# Shaping an antibody against an Actinomycetota protein

The target is a protein from Actinomycetota annotated as an alcohol dehydrogenase, and this sequence may be just one domain of it.

Target: MRSDQRLCTRNGCREEARVALTFQYANSVIWVDHLSDERRPQVYEFCEIHWNRFAPPTGWTLEDRRRTVVLPFVHRLAG

Starting antibody Fv: VH: EVQLVESGGGLVQPGGSLRLSCAASGYTFSDHLIHWVRQAPGKGLEWVGMIRPSDGYTRFNPNFKDRFTISADTSKNTAYLQMNSLRAEDTAVYYCATRLGRIFSLTYWGQGTLVTVSS VL: DIQMTQSPSSLSASVGDRVTITCKSSQSVLFDVKQINLLAWYQQKPGKAPKLLIYWGSKLQSGVPSRFSGSGSGTDFTLTISSLQPEDFATYYCQQTNRFPGTFGQGTKVEIK

Structure prediction before any mutation:
């Protein structure tokens, strides 16, 4: 049953999606992004549990594009 | 069309060092990982490690801690395997290989270069 | 590490025979994100580099004769040669790439009877 919730792509998972993964075959890189406003067919969306356990296959690497640029002044002030 | 050519193998004494080369042609070198796989005489295949030539990121089979390093020179379309503190059990044919296309397996292999470690 | 165990270690067969080689992994090699088995089969002849035969457990690599086929899923995989030819006498290896590091089976040598 497809619910109104945006569910994890993993087969049989009913947890809410949190993280988007896109396979880039050049350089064998998996891009890791925040969820977009709309679900896209080519993008895998993982819940927190499956994301925390995810390991790329041998010969693949992760490029996490969700990273916030940490500016020294902003980081220390928000502290 | 796609070719990988290893070189630099030879006879070396225990404790010595050797640098192997993998010259690549027929594809965009910086777009694909280079893997090193070895095979001791009469034995099976063992994955050694890999490099992403575009930024130099490497990973190694844990069995090869601290003795081997992998580098690449994108201006020469060449990857290197530096082997230090060599031991008799490092005697093997060393292959480089790459993956092209959408499969997760090594599609192109070089011919291999023999490293013999003996006193 | 995922251990890959091949059976048999060696076999003798005649031209025209059906040959079956198995590969068993200590953990599943199913990459469930894409629902593909990250299991390959390679052929290696003496003095030569390995040659990819089968990928994703069952897909035939371009240029490989159709007498080769792969089957299985998860932890149990089979390479079959339906009618052995003289050029098929070689050593065969499976490899998983689902978990780091990618590991090979110990090999199966196919010899002329």
């Amino acid at each position: 049953m497809r619910s109104d919730q945006r569910l994890c792509t993993r087969n049989g998972c009913r947890e809410e999606a949190r993280v988007a993964l896109t396979f880039q075959y050049a350089n064998s890189v998996i891009w890791v992004d925040h969820l977009s406003d709309e679900r896209r067919p080519q993008v895998y969306e993982f819940c927190e549990i499956h994301w925390n356990r995810f390991a790329p296959p041998t010969g693949w690497t992760l490029e996490d594009r969700r990273r916030t640029v940490v500016l020294p002044f902003v980081h220390r002030l928000a502290g | 069309e796609v070719q990988l050519v290893e070189s630099g193998g030879g006879l070396v004494q225990p404790g010595g060092s050797l640098r192997l080369s993998c010259a690549a042609s027929g594809y965009t070198f910086s777009d694909h990982l280079i893997h090193w796989v070895r095979q001791a005489p009469g034995k099976g295949l063992e994955w050694v490690g890999m490099i992403r030539p575009s930024d130099g990121y490497t990973r190694f089979n844990p069995n090869f801690k601290d003795r081997f390093t992998i580098s690449a020179d994108t201006s020469k379309n060449t990857a290197y395997l530096q082997m230090n503190s060599l031991r008799a059990e490092d005697t093997a044919v060393y292959y480089c290989a790459t993956r092209l296309g959408r499969i997760f397996s090594l599609t192109y292999w070089g011919q291999g270069t023999l490293v013999t470690v003996s006193s | 590490d995922i251990q890959m165990t091949q059976s048999p270690s060696s076999l003798s067969a005649s031209v025209g025979d059906r040959v079956t080689i198995t590969c068993k992994s200590s953990q599943s090699v199913l990459f469930d994100v894409k629902q593909i088995n990250l299991l390959a089969w390679y052929q290696q002849k003496p003095g030569k580099a390995p040659k990819l035969l089968i990928y994703w457990g069952s897909k035939l690599q371009s240029g490989v004769p159709s007498r080769f086929s792969g089957s299985g899923s998860g932890t149990d995989f089979t390479l079959t040669i339906s009618s052995l030819q003289p050029e098929d006498f070689a050593t065969y290896y499976c490899q998983q790439t689902n978990r780091f590091p990618g590991t090979f089976g110990q090999g199966t040598k196919v010899e002329i009877k």

The target's site includes a hydrophobic patch (F23, Y25, Y44, F54), a turn around N27, a loop from P57 to W60, and the basic residues R10 and R53. Antibody residues are labelled heavy or light and numbered sequentially along each chain; unlabelled residues belong to the target.

All structures and binding changes here come from computation, not measurement. Each variant is made from the best design so far, the incumbent, and its mutations carry forward only if it wins.

## Around the T58 loop and the N27 turn

After mutating heavy H to Y at position 32 and light G to R at position 102, how does binding compare with the starting design?

Result: Predicted binding is far worse. Heavy H32 only grazes N27, while light G102 makes a backbone hydrogen bond to T58. The variant has no reliable pose, so crowding by the larger arginine is only a guess.

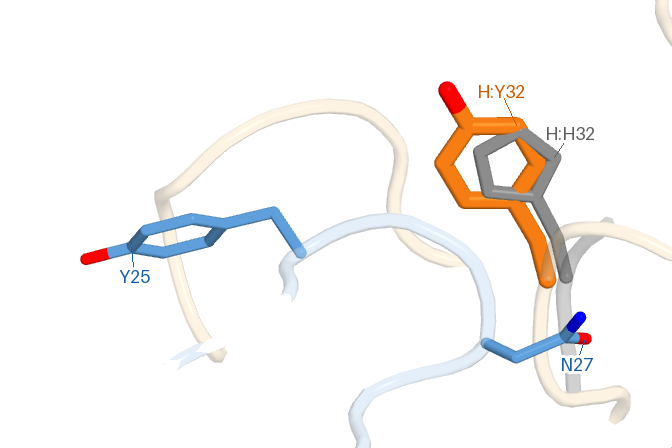
Heavy H to Y at position 32 is overlaid on the earlier pose near Y25 and N27, with the old side chain gray, the new orange and target residues blue. Only one of the repeated predictions is pictured each time, with dashes for its possible hydrogen bonds; the description keeps to bonds found in a majority of the models.

True or false: heavy M to H at position 50 with light K to F at position 34 favors binding?

Result: True in the prediction, and this becomes the incumbent. Light F34 gives up lysine's hydrogen bonds to Y25 and Y44 but stays against F23 and Y44, where an uncharged ring plausibly fits better. Heavy H50 keeps methionine's contact with G59, while heavy R99 loses its bond to the Y25 backbone.

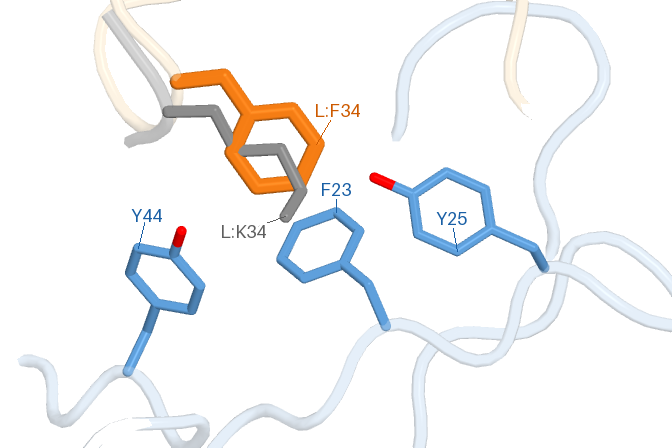
Light K to F at position 34, with target F23, Y25 and Y44.

Are heavy L to V at position 33 and heavy Y to T at position 57 likely to strengthen binding?

Result: Yes, a gain is predicted, and both carry forward. Valine draws back from N27 and G59, and threonine keeps the T61 contact. The smaller residues may make room for their neighbors: heavy R52 now reaches V29, and heavy R59 bonds to the W60 backbone, although heavy D55 nears the like-charged E63.

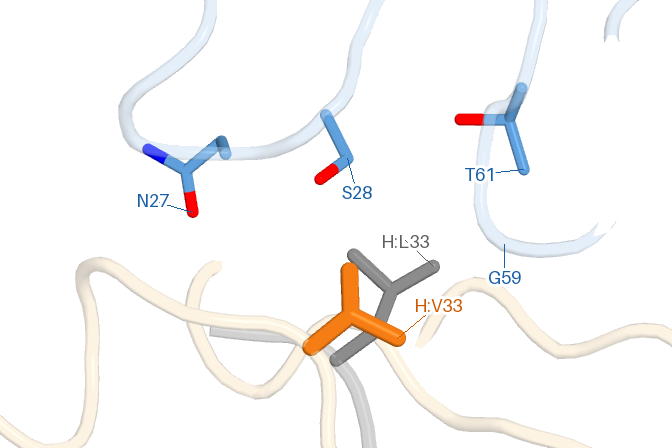
Heavy L to V at position 33, with target N27, S28, G59 and T61.

What is the expected outcome of heavy S to T at position 54, R to H at 59 and R to I at 102, plus light T to M at 97?

Result: Probably diminished binding. Heavy positions 54 and 59 lose their hydrogen bonds to N27 and the W60 backbone, a plausible cost. Heavy I102 and light M97 preserve the contacts with Y25 and T58.

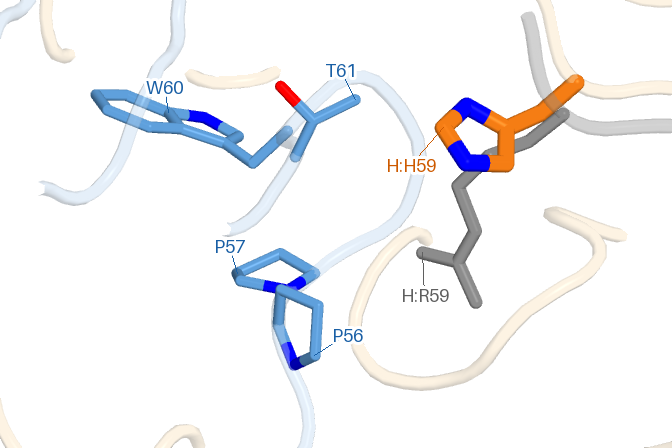
Heavy R to H at position 59, with target P56, P57, W60 and T61.

## The hydrophobic patch and its borders

Following heavy H to N at position 50 and F to T at 104, plus light D to Q at 32 and V to L at 33, how does the variant compare?

Result: It is predicted to bind far worse, with no dependable pose. In the incumbent, heavy F104 rests against Y25, P57 and W60, light D32 pairs with R10, heavy H50 meets G59, and light V33 sits in the patch. Losing the ring or the charge could be responsible.

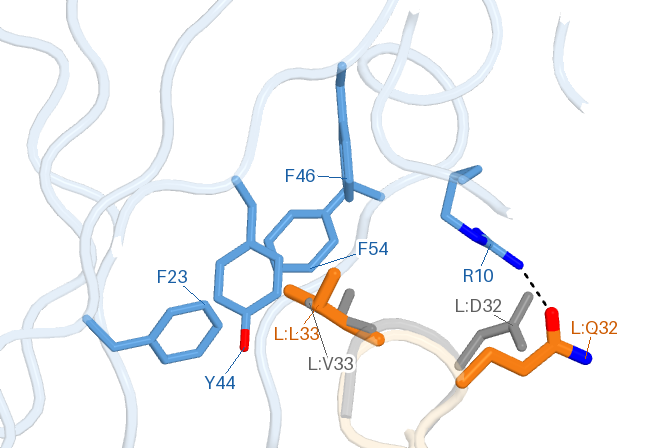
Light V to L at position 33 and D to Q at 32, with target R10, F23, Y44, F46 and F54.

True or false: heavy R to P at position 52 and R to Y at 59, plus light T to M at 97 and P to I at 101, favor binding?

Result: False; modelled binding weakens. The heavy arginines' hydrogen bonds to T61 and the W60 backbone disappear, and the pose shifts. Light M97 holds T58 and light I101 still only skims it. New bonds to T58 and G59 apparently do not compensate.

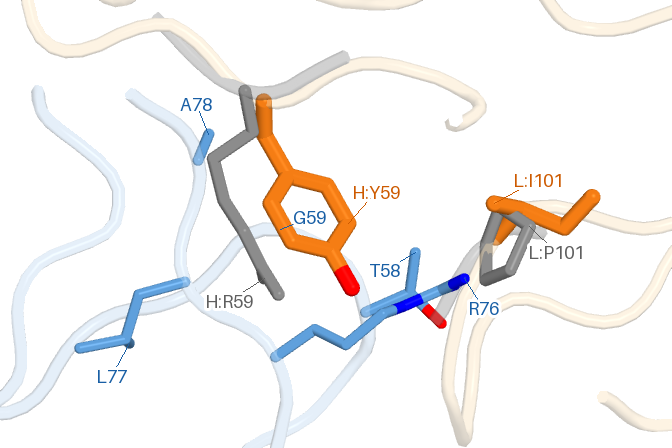
Heavy R to Y at position 59 and light P to I at 101 near target T58 and G59, with the old binder overlaid on the new pose.

Are heavy G to A at position 101 and light F to L at position 34 likely to strengthen binding?

Result: No, they are predicted to weaken it. Heavy A101 loses a faint contact with Y25, while light L34 still meets F23 and Y44. An aromatic ring may suit these neighbors better, but the contacts do not settle it.

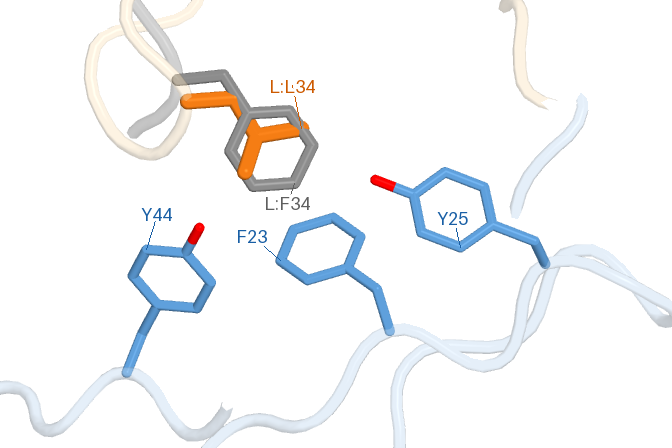
Light F to L at position 34, with target F23, Y25 and Y44.

What should we expect from heavy F to Y at position 104 and light G to W at position 102?

Result: Predicted binding falls sharply, and no clear pose emerges. Tyrosine adds a hydroxyl to the ring beside Y25, P57 and W60, and tryptophan adds bulk by T58. Both variants replacing light G102 lose their pose, suggesting little room there.

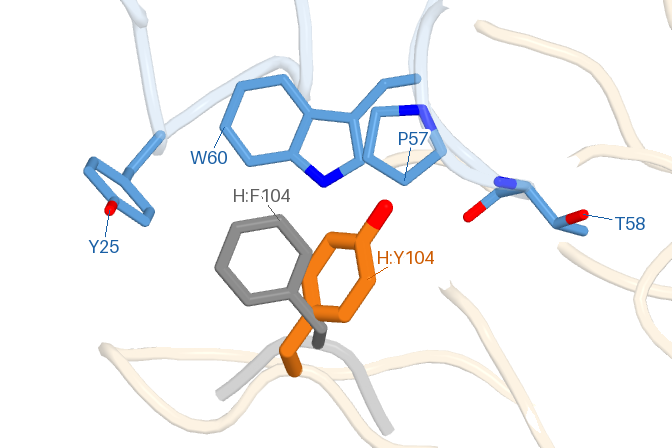
Heavy F to Y at position 104, overlaid on the earlier pose with target Y25, P57, T58 and W60.

## The light-chain loops, from R10 to T58

With heavy H to R at position 32 and L to E at 100, plus light V to A at 33 and Q to E at 35, how does binding compare?

Result: It is predicted to be better, giving a new incumbent. Unlike the glutamine, light E35 engages the target, forming a salt bridge with R10 and a hydrogen bond to the N11 backbone. Light D32 gains a bridge to R53.

This charge pairing may outweigh light A33's reduced reach across the patch and the bonds lost by heavy D31 and heavy R59. Neither mutated heavy position makes much contact, before or after.

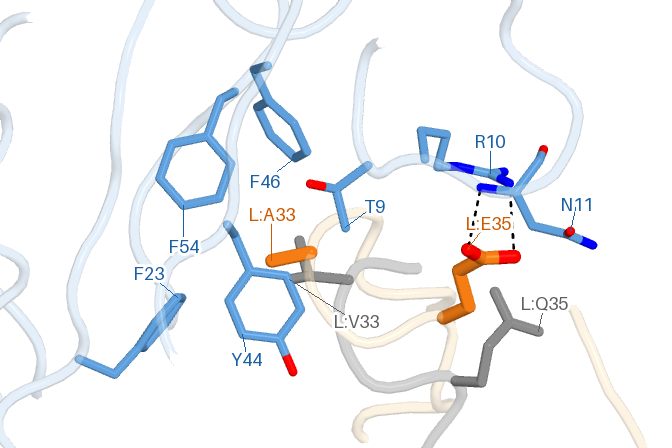
Light V to A at position 33 and Q to E at 35, with target residues including R10, N11, F23 and Y44.

True or false: light I to K at position 36 with light T to L at position 97 favors binding?

Result: True, as computed, and both are kept. Light L97 retains the backbone hydrogen bond and packing with T58, while light position 36 stays off the target. Heavy F104 gains F23 as light F34 lets go of Y25. Leucine may fill the space better, though the contacts leave the cause open.

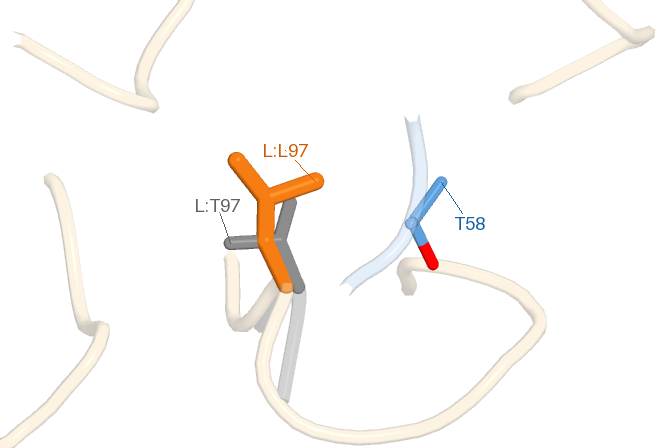
Light T to L at position 97, with target T58.

Is heavy F to W at position 104, with light F to E at 31, F to Y at 34 and E to R at 35, likely to strengthen binding?

Result: No, predicted binding is far weaker. The antibody adopts a different pose, with the mutated aromatic positions leaving F23 for a surface around target W31. Light R35 has no lasting contact in place of the R10 bridge. Putting charge into a hydrophobic patch and arginine beside arginine are both plausible penalties.

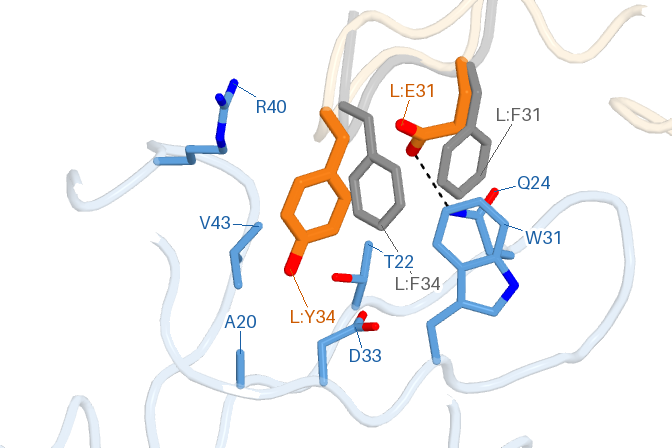
Light F to Y at position 34 and F to E at 31 near target Q24, W31, R40 and V43, with the old binder overlaid on the new pose.

## Contacts at Y25, N27 and T58

What is the expected effect of heavy S to I at position 54 and heavy F to L at position 104?

Result: Probably diminished binding. Isoleucine cannot supply serine's hydrogen bond to N27, and heavy R52 also slips off that residue. Leucine keeps Y25 and W60 but misses F23 and P57, suggesting it is too small to span the patch.

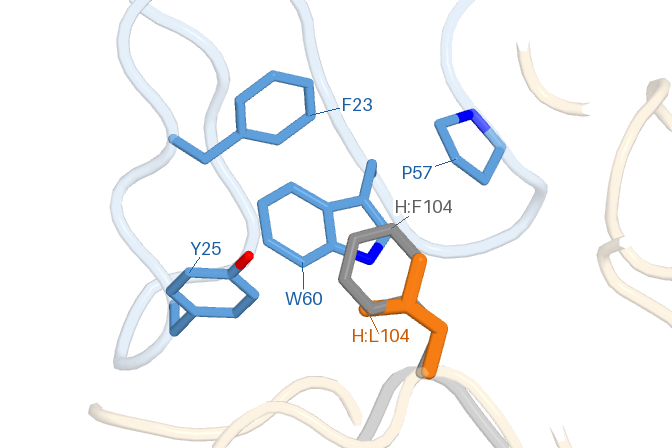
Heavy F to L at position 104, with target F23, Y25, P57 and W60.

Following heavy R to Y at position 102 and light R to V at position 99, how does the variant compare with the incumbent?

Result: It is modelled to bind worse. Tyrosine lies against Y25 as arginine does, but light V99 loses the backbone hydrogen bond to T58, which may explain the decline.

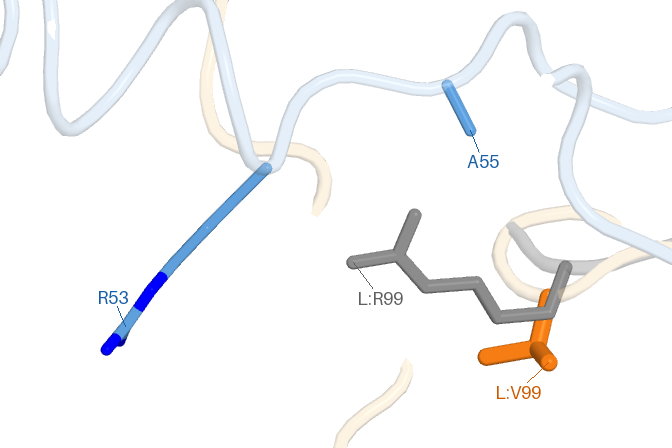
Light R to V at position 99, with target R53 and A55.

True or false: heavy S to Y at position 30, H to V at 50, S to D at 54 and R to L at 102 favor binding?

Result: False; they are predicted to disfavor it strongly. Heavy V50 retreats from G59, heavy D54 loses the N27 bond, and heavy Y30 remains peripheral. Heavy L102 keeps Y25 and adds W60, but the pose shifts and heavy F104 loses F23 and Y25, probably a poor exchange.

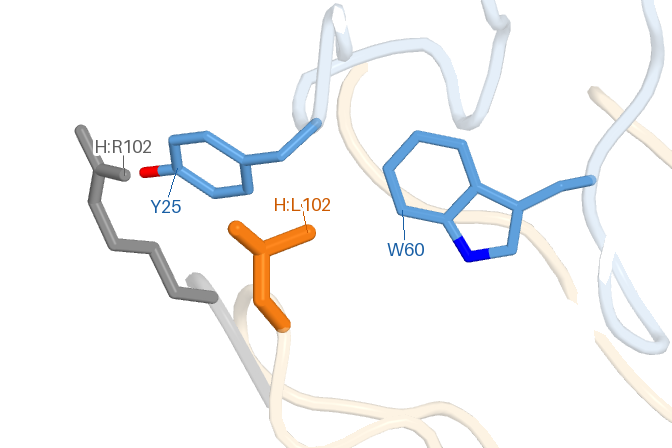
Heavy R to L at position 102, with target Y25 and W60.

Are heavy R to F at position 102 and light L to E at position 97 likely to strengthen binding?

Result: No, a large loss is predicted. Light E97 keeps the backbone bond to T58 but not leucine's packing, perhaps because a charge is unwelcome there. Heavy F102 still meets Y25, yet heavy F104 loses F23 and Y25, and light R99 releases T58.

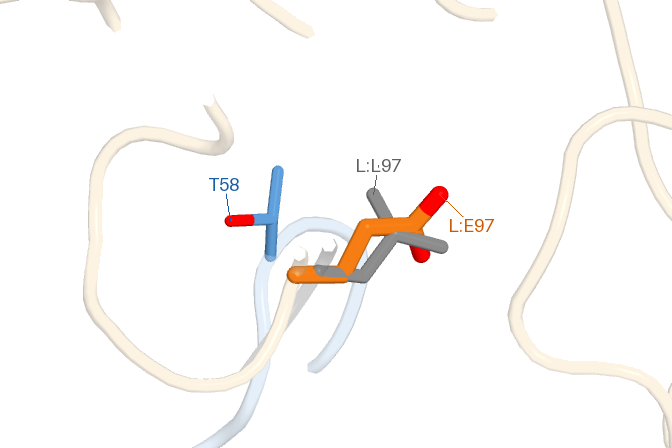
Light L to E at position 97, with target T58.

What should we expect from heavy R to S at position 52 and light L to Y at position 97?

Result: Predicted binding is greatly diminished. Serine seems too short to replace arginine's hydrogen bond to T61 and its packing against N27 and V29. Light Y97 retains only the backbone bond to T58, and new contacts elsewhere apparently fall short.

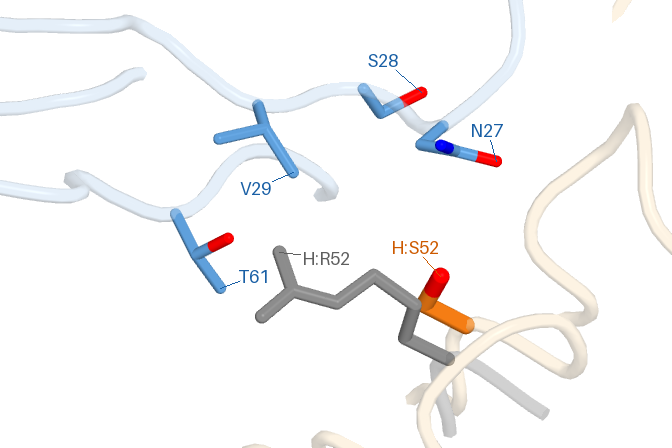
Heavy R to S at position 52, with target N27, S28, V29 and T61.

## The interface as a whole

The best design is the incumbent that gains light K36 and L97. It also carries heavy R32, V33, H50, T57 and E100, and light A33, F34 and E35. It is predicted to bind far better than the start, with a confidently modelled interface.

Final design: VH: EVQLVESGGGLVQPGGSLRLSCAASGYTFSDRVIHWVRQAPGKGLEWVGHIRPSDGTTRFNPNFKDRFTISADTSKNTAYLQMNSLRAEDTAVYYCATREGRIFSLTYWGQGTLVTVSS VL: DIQMTQSPSSLSASVGDRVTITCKSSQSVLFDAFEKNLLAWYQQKPGKAPKLLIYWGSKLQSGVPSRFSGSGSGTDFTLTISSLQPEDFATYYCQQLNRFPGTFGQGTKVEIK

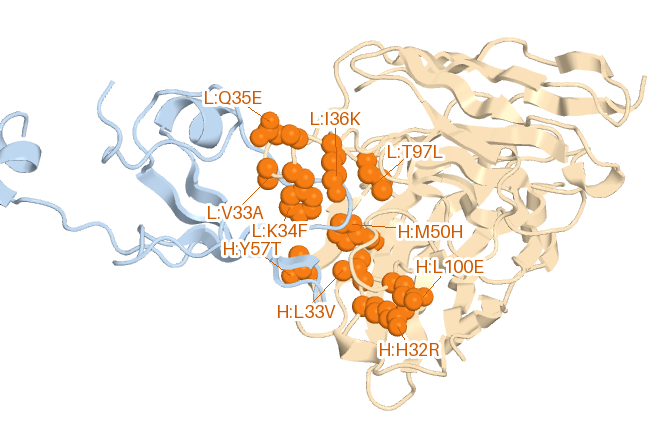
The final complex, with the target pale blue, the binder pale orange and mutated side chains as orange spheres.

Because every variant combines mutations, single-position lessons are inferences. Over the hydrophobic patch, the predictions favor phenylalanine at heavy 104, light 31 and light 34, with heavy R102 beside Y25. Facing R10 and R53, they favor acids at light 32 and 35. Around T58, they favor backbone hydrogen bonds from light L97, R99 and G102, with heavy H50 against G59. Heavy 52 suits a long hydrogen-bond donor reaching T61, and heavy 54 a small serine bonding to N27.

The predictions argue against enlarging light G102, replacing heavy F104, shortening heavy R52, putting an acid at light 31 or 97, or turning a positive charge toward R10.